# A helical minibinder against a DUF4440 domain-containing protein

An aspartate sits at the end of a helix in the target, a DUF4440 domain-containing protein, offering both a negative charge and a backbone oxygen to a partner. Nearby loops present a leucine and a histidine. A 64-residue minibinder meets this site with its second and third helices and its tail.

Target sequence: MNNDSTVIKELEAQRYLAMRQGDLPAFERLSHPQLTYVHSNGVQDSLSSYLSKCRDGLYVYHRIDHLIHQVRCSGDTALVFGEMSADITSHGVAKTIHNRTLTVWVKAGLQWQFFAYHPTPMAKPSAL

Starting binder: SRKRRFVRRAKKLLELFAKYSKNPNARRIARHMLRRLAKAKEEDKVRVVANGIEAVIAILTGAQ

Predicted complex (target, then binder):
Amino acid sequence: MNNDSTVIKELEAQRYLAMRQGDLPAFERLSHPQLTYVHSNGVQDSLSSYLSKCRDGLYVYHRIDHLIHQVRCSGDTALVFGEMSADITSHGVAKTIHNRTLTVWVKAGLQWQFFAYHPTPMAKPSAL
Amino acid sequence: SRKRRFVRRAKKLLELFAKYSKNPNARRIARHMLRRLAKAKEEDKVRVVANGIEAVIAILTGAQ
Repeated sequence: MNNDSTVIKELEAQRYLAMRQGDLPAFERLSHPQLTYVHSNGVQDSLSSYLSKCRDGLYVYHRIDHLIHQVRCSGDTALVFGEMSADITSHGVAKTIHNRTLTVWVKAGLQWQFFAYHPTPMAKPSAL
Repeated sequence: SRKRRFVRRAKKLLELFAKYSKNPNARRIARHMLRRLAKAKEEDKVRVVANGIEAVIAILTGAQ
């Protein structure tokens, strides 16, 4: 078993848990300062704008389920291919989303940091 | 100051959306952000009102 792969799976789970709990300090600690966060509607946030919108109640996660299909580690970079399903309130509008996902983690020093997130909407969940 | 003028103008715009927008989600989010603005510390007012304008635009353009 690849130790990096196991660590990355744990960090991915911690990231989704922080999002569901609204634990913004935990999310920030997991994140690279130059995070690029793409939403399934194509909107892009930085770490600071994502956190700001969460603080203002514009992104609220009521349920998140996720599935990791593959982790590919190469040096200081890890790619997580998976799916997620969530019940959210976005800009005051409740909806359910289903996405195929790519998450990028980069190693800075001794710690992996959440660097990029890029979802693709699914009309129907395949595994969730 | 320049920041206080921006907040005042953006607040007025949110009030207009809250009252006159034909989109019910735009009216609702504008009211939500006006409530947040009213409770916000001075240092946060620029951020809150900017997020409010962006949220209304996101709803009106279907980008939420």

The aspartate is target D56, which starts out in salt bridges with binder R36 and R47, while binder I29 and A55 rest against target L58 and H91. Every structure and binding effect here is computed, and none is measured. Each round mutates the running best, and mutations carry forward only when the prediction improves.

## Helix 3 and the tail

Round 1 makes E54→Q and A63→M. Carrying both, the binder is predicted to attach far more firmly. On helix 3, E54 forms a salt bridge with target K53, whereas the neutral Q54 hydrogen-bonds to target H91. In the tail, M63 keeps alanine's backbone hydrogen bond to target N41. Binder N51 also gains a hydrogen bond to the backbone of target S52. Neither mutation can take sole credit, and both enter the running best.

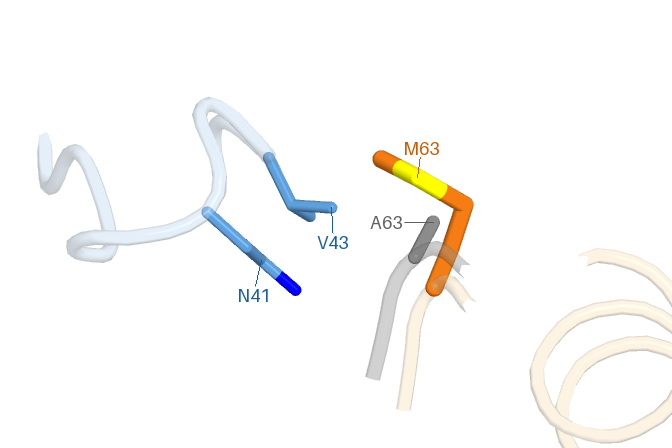
A63→M beside target N41 and V43, with the old side chain gray, the new one orange and target residues blue. These views use one predicted model apiece and draw its polar contacts as dashes; the discussion ignores those that don't recur across predictions.

## Helices 2 and 3 along the site

Round 2 tries A26→V in helix 2, and predicted affinity improves over the running best. Neither side chain makes a lasting contact with the target, so contacts do not explain the gain. V26 is kept.

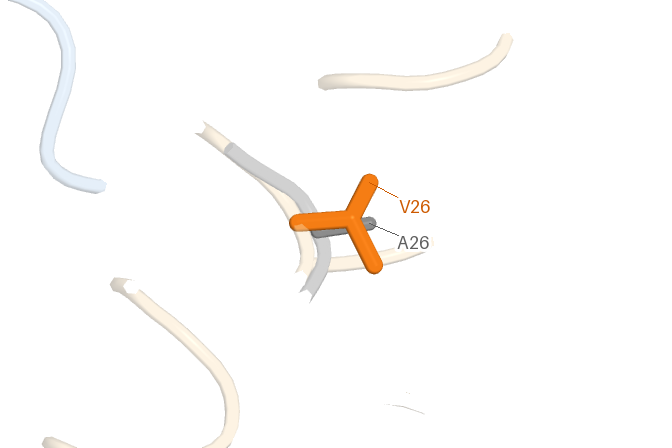
A26→V, with no target residue near enough to draw.

Round 3 pairs R36→M with A55→V, and the computed result is much weaker binding. Before the change, R36 on helix 2 lies against target D56, pairs with its charge and hydrogen-bonds to the backbone of target R55. A55 on helix 3 touches target L58 and H91. The variant cannot be placed reliably. Methionine's lack of charge, valine's branched bulk or both may be responsible.

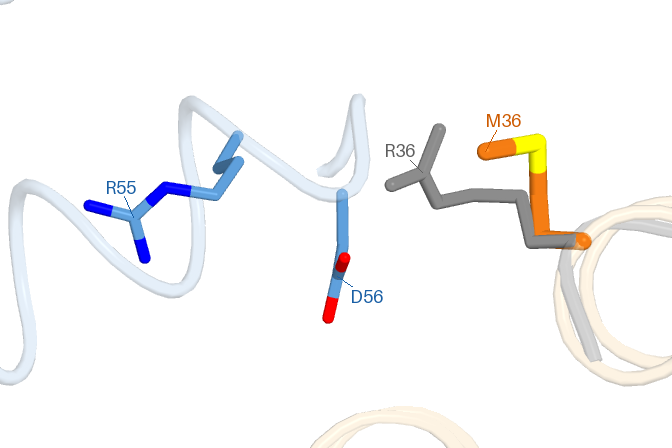
R36→M overlaid on the earlier pose, with target R55 and D56.

## Helix 3 and the target's leucine and histidine

In round 4, the I59→L variant shows a predicted affinity gain. Binder I59 only grazes target H91 and V93, while L59 settles against H91. Leucine branches one carbon farther from the backbone, which may bring its hydrophobic surface closer to the ring. L59 joins the running best.

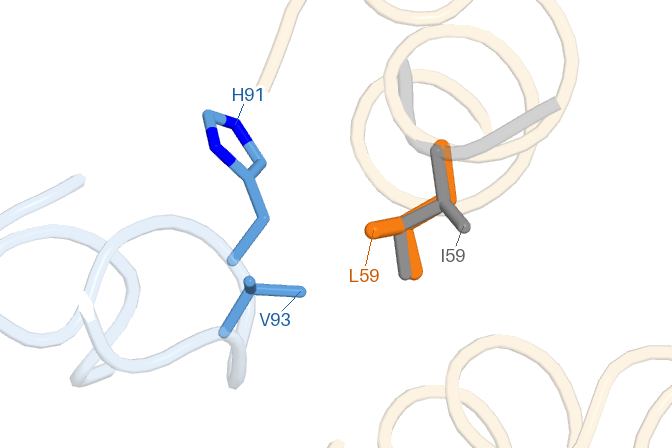
I59→L near target H91 and V93.

Round 5 combines Q54→R and A55→L, and my read of the prediction is a large loss in affinity. The running best has Q54 bonded to target H91 and A55 tucked against target L58 and H91, but the variant has no dependable bound arrangement. Leucine may crowd that space, and arginine may be repelled by target K53.

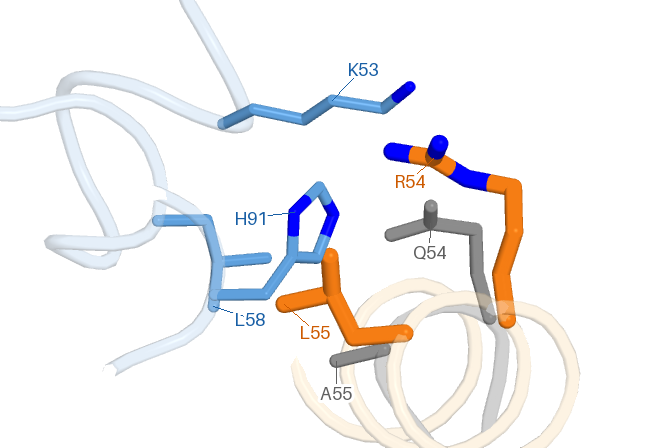
A55→L and Q54→R on the earlier pose, with target K53, L58 and H91.

Round 6 shortens the same side chains with Q54→N and A55→G. According to the prediction, the binder becomes far worse at holding the target. Its placement is uncertain, but asparagine may fall short of target H91. Glycine both removes the methyl group that meets target L58 and tends to loosen helices.

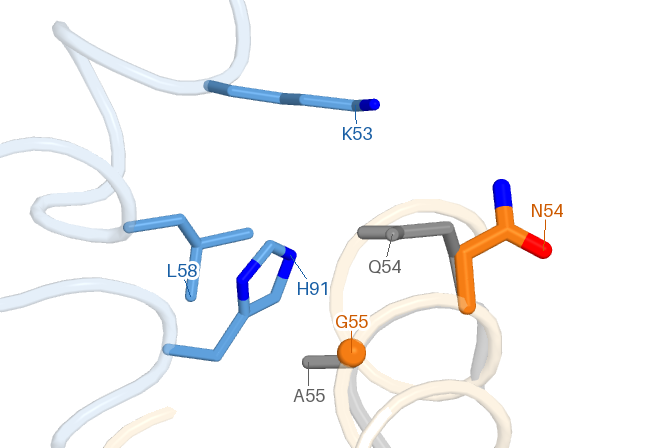
A55→G and Q54→N on the earlier pose, with target K53, L58 and H91.

## The flanks of the interface

Carrying V48→Y in round 7, the binder is expected to attach far less firmly. V48 on helix 3 only brushes target D56, yet the tyrosine variant finds no convincing fit. A large ring here plausibly disturbs the polar contacts around that aspartate, so a light contact need not mean spare room.

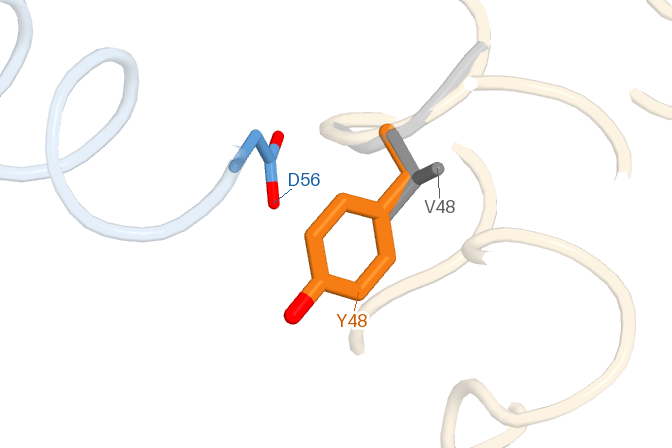
V48→Y on the earlier pose, beside target D56.

Round 8 makes A55→L and Q64→N, and predicted affinity declines steeply from the running best. Binder Q64 ends the tail, leaning on target H91 and V93 while its backbone hydrogen-bonds to target N41 and K95. No trustworthy complex emerges for the variant. Leucine at binder position 55 is a suspect shared with round 5, though the shorter asparagine could also lose packing.

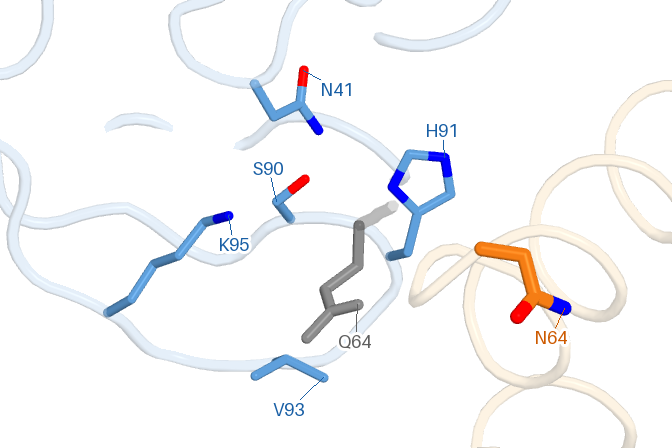
Q64→N on the earlier pose, with target N41, S90, H91, V93 and K95.

## The arginines around the target's aspartate

Round 9 tests R36→H, for which computed binding is weaker. Histidine still touches target D56 and hydrogen-bonds to it, but the salt bridge and the bond to the backbone of target R55 are gone. A shorter, mostly neutral side chain apparently does only part of arginine's job, and R36 stays.

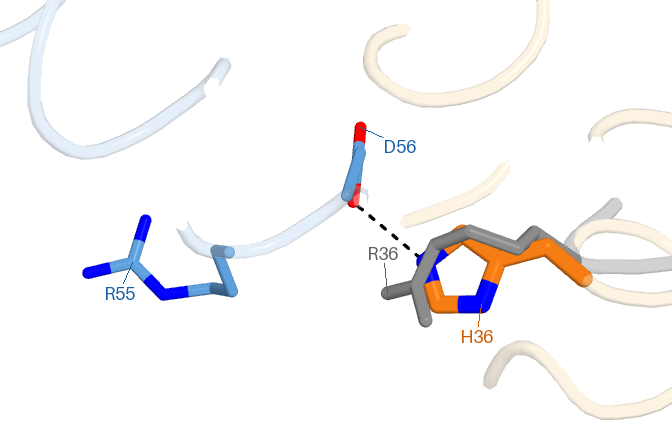
R36→H beside target R55 and D56.

In round 10, the variant with M33→K and R47→Q shows a large predicted affinity loss. M33 on helix 2 rests on target D56. R47 on helix 3 forms a salt bridge with that aspartate and touches target S52, though it lies near the like charge of target R55. The variant's position is unresolved. Losing the bridge may outweigh any relief from repulsion, and charged lysine may replace methionine's packing poorly.

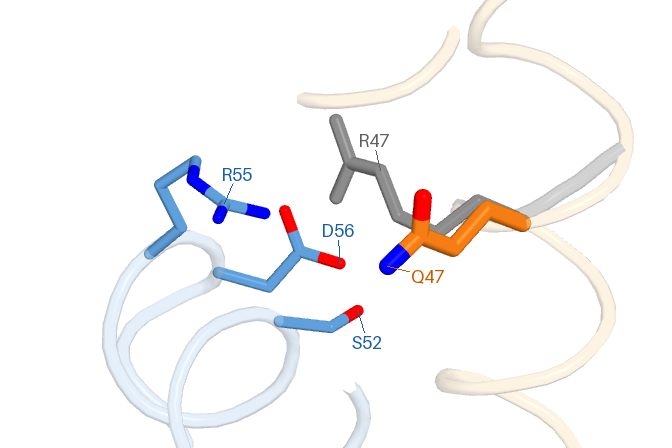
R47→Q on the earlier pose, with target S52, R55 and D56.

Round 11 tries M33→I and R47→Y, and I read the prediction as another large loss. There are no reliable new contacts to inspect. Tyrosine, like glutamine, cannot form the salt bridge to target D56, which suggests a common cause. Both rounds also replace binder M33, however, so the effects cannot be separated.

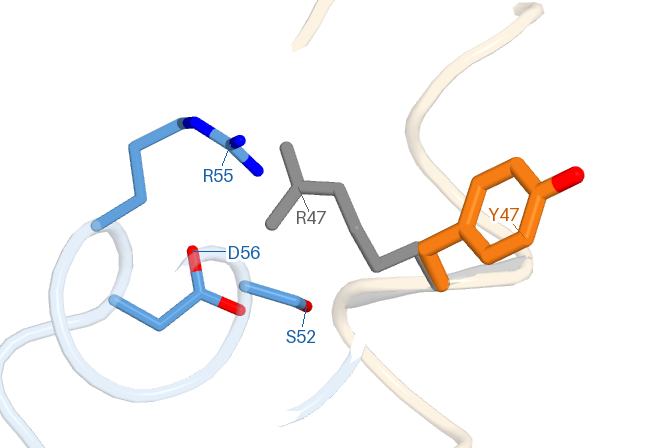
R47→Y on the earlier pose, with target S52, R55 and D56.

## Contacts along the target's loops

Round 12 makes L59→H, which according to the prediction leaves the binder far worse at holding the target. Leucine lies against target H91, while the histidine variant has no well-defined docking. A rigid, polar ring probably suits this spot less well than an aliphatic side chain.

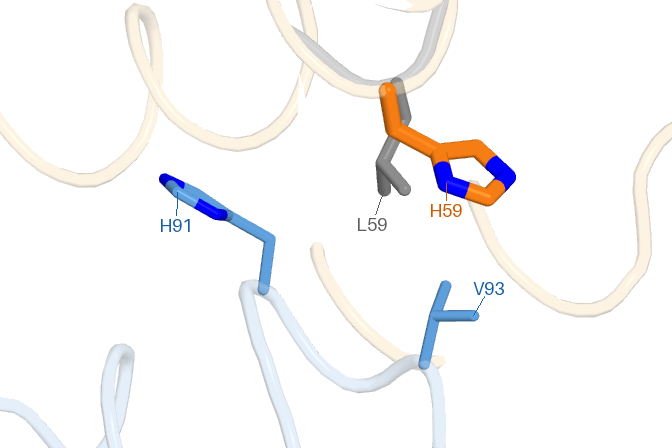
L59→H on the earlier pose, with target H91 and V93.

Carrying N25→D and H32→Y in round 13, the binder is predicted to attach more firmly. Both helix 2 positions keep their roles, with D25 against target V93 and Y32 hydrogen-bonded to the backbone of target D56. The bond from binder N51 to the backbone of target S52, seen in round 1, shows up as a gain again, so it may come and go between models. These similar contacts do not reveal which mutation helps, and both enter the running best.

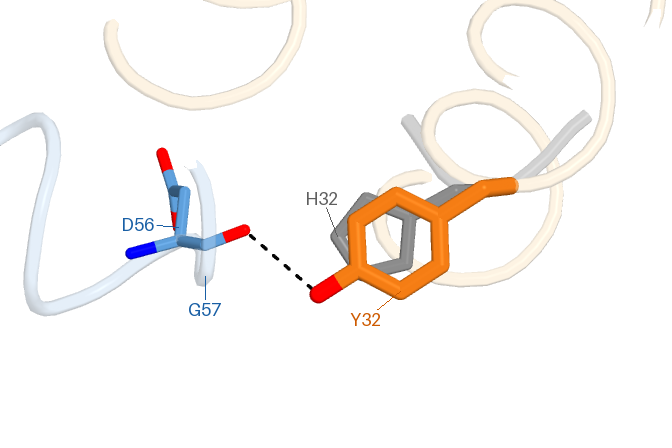
H32→Y beside target D56 and G57.

Round 14 tests Q54→L, and predicted affinity declines from the running best. Glutamine touches target K53 and hydrogen-bonds to target H91, whereas leucine holds no steady contact. Binder R36 gains a bond to the backbone of target D56, apparently too little to compensate. This single mutation suggests that the polar amide is useful at binder position 54.

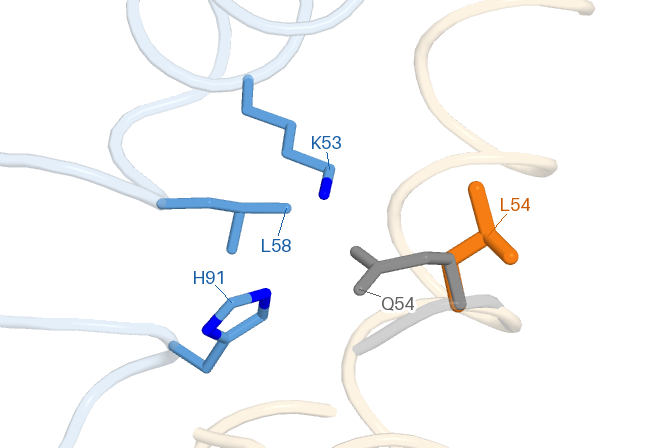
Q54→L near target K53, L58 and H91.

Round 15 couples Q54→L with L59→S, and computed binding is much weaker. Both original side chains contact target H91, and without them the binder has no clear placement. The drop exceeds that for Q54→L alone, plausibly because small, polar serine cannot supply the packing of binder L59.

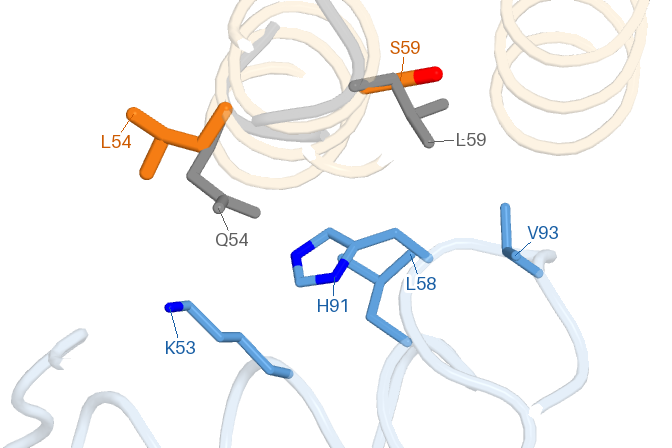
Q54→L and L59→S on the earlier pose, with target K53, L58, H91 and V93.

## The polar network on the target's helix

In round 16, the R36→N variant shows a large predicted affinity loss. The modelled complex is too uncertain to read. Asparagine has no charge to pair with target D56, and it is probably too short to reach the backbone of target R55 as arginine does.

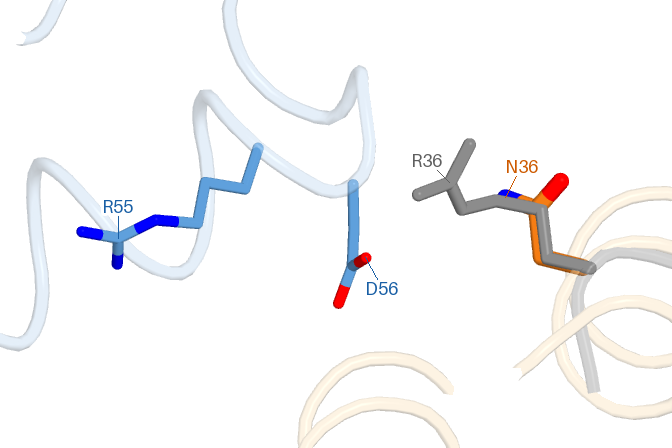
R36→N on the earlier pose, with target R55 and D56.

Round 17 makes N51→K, and my read of the prediction is a steep fall in affinity. N51 on helix 3 hydrogen-bonds to target S52 and D56 and touches target L58, while the lysine variant lacks a credible fit. A positive charge near an aspartate sounds attractive, but the compact amide can both donate and accept hydrogen bonds. Lysine only donates, and it may be too long.

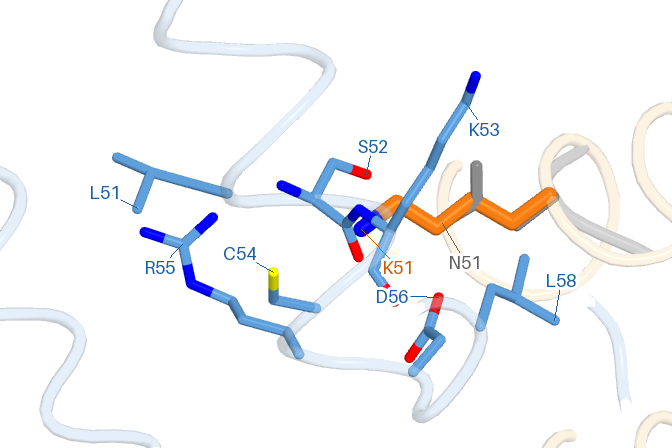
N51→K on the earlier pose, with target residues including S52, D56 and L58.

Round 18 combines R36→Y and L59→K. According to the prediction, the pair makes the binder far worse at holding the target. No secure arrangement is found. Tyrosine gives up a salt bridge to target D56, and lysine puts a charge where leucine meets target H91, so either could contribute.

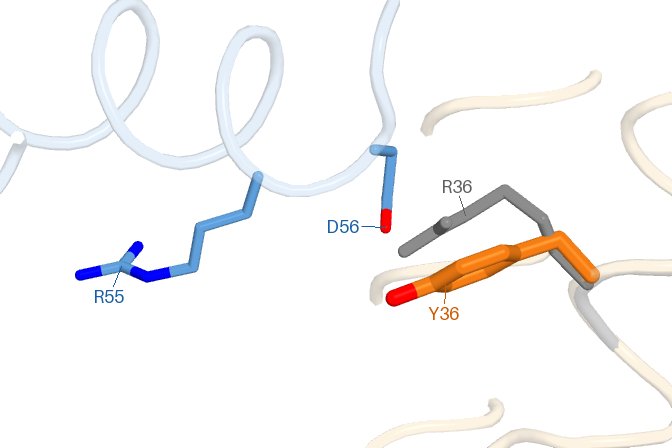
R36→Y on the earlier pose, with target R55 and D56.

## The whole interface

The overall best is the design from round 13, carrying N25→D, A26→V, H32→Y, E54→Q, I59→L and A63→M. Its interface is modelled with confidence, and it is predicted to bind far better than the start.

Final binder: SRKRRFVRRAKKLLELFAKYSKNPDVRRIARYMLRRLAKAKEEDKVRVVANGIQAVIALLTGMQ

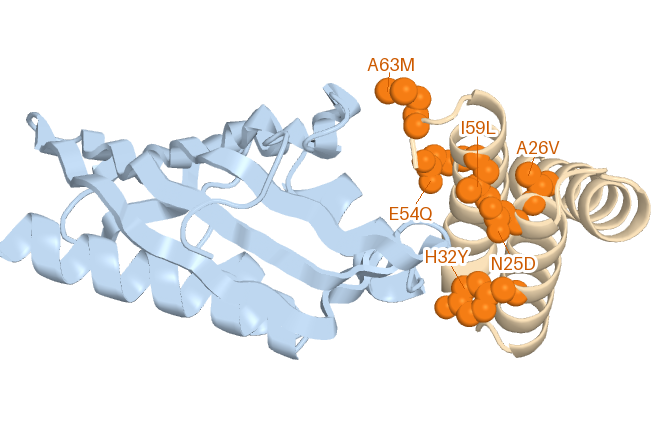
The final complex, with the target pale blue, the binder pale orange and side chains that differ from the start as orange spheres.

Around target D56, the predictions favor a charged and polar network: arginine at binder position 36, asparagine at 51 and, on evidence from paired mutations only, arginine at 47 and methionine at 33. Around target H91 and L58, they favor glutamine at binder position 54 for hydrogen bonding, leucine at 59 for packing and probably a small alanine at 55, which is never changed alone. The tail holds target N41 and K95 through its backbone.

The predictions also favor binder V26 and the pairing of D25 with Y32, for reasons the contacts leave open. They argue against removing the binder's salt-bridging arginines, and against lysine at 51, a bulky ring at 48, leucine at 54 or a polar side chain at 59.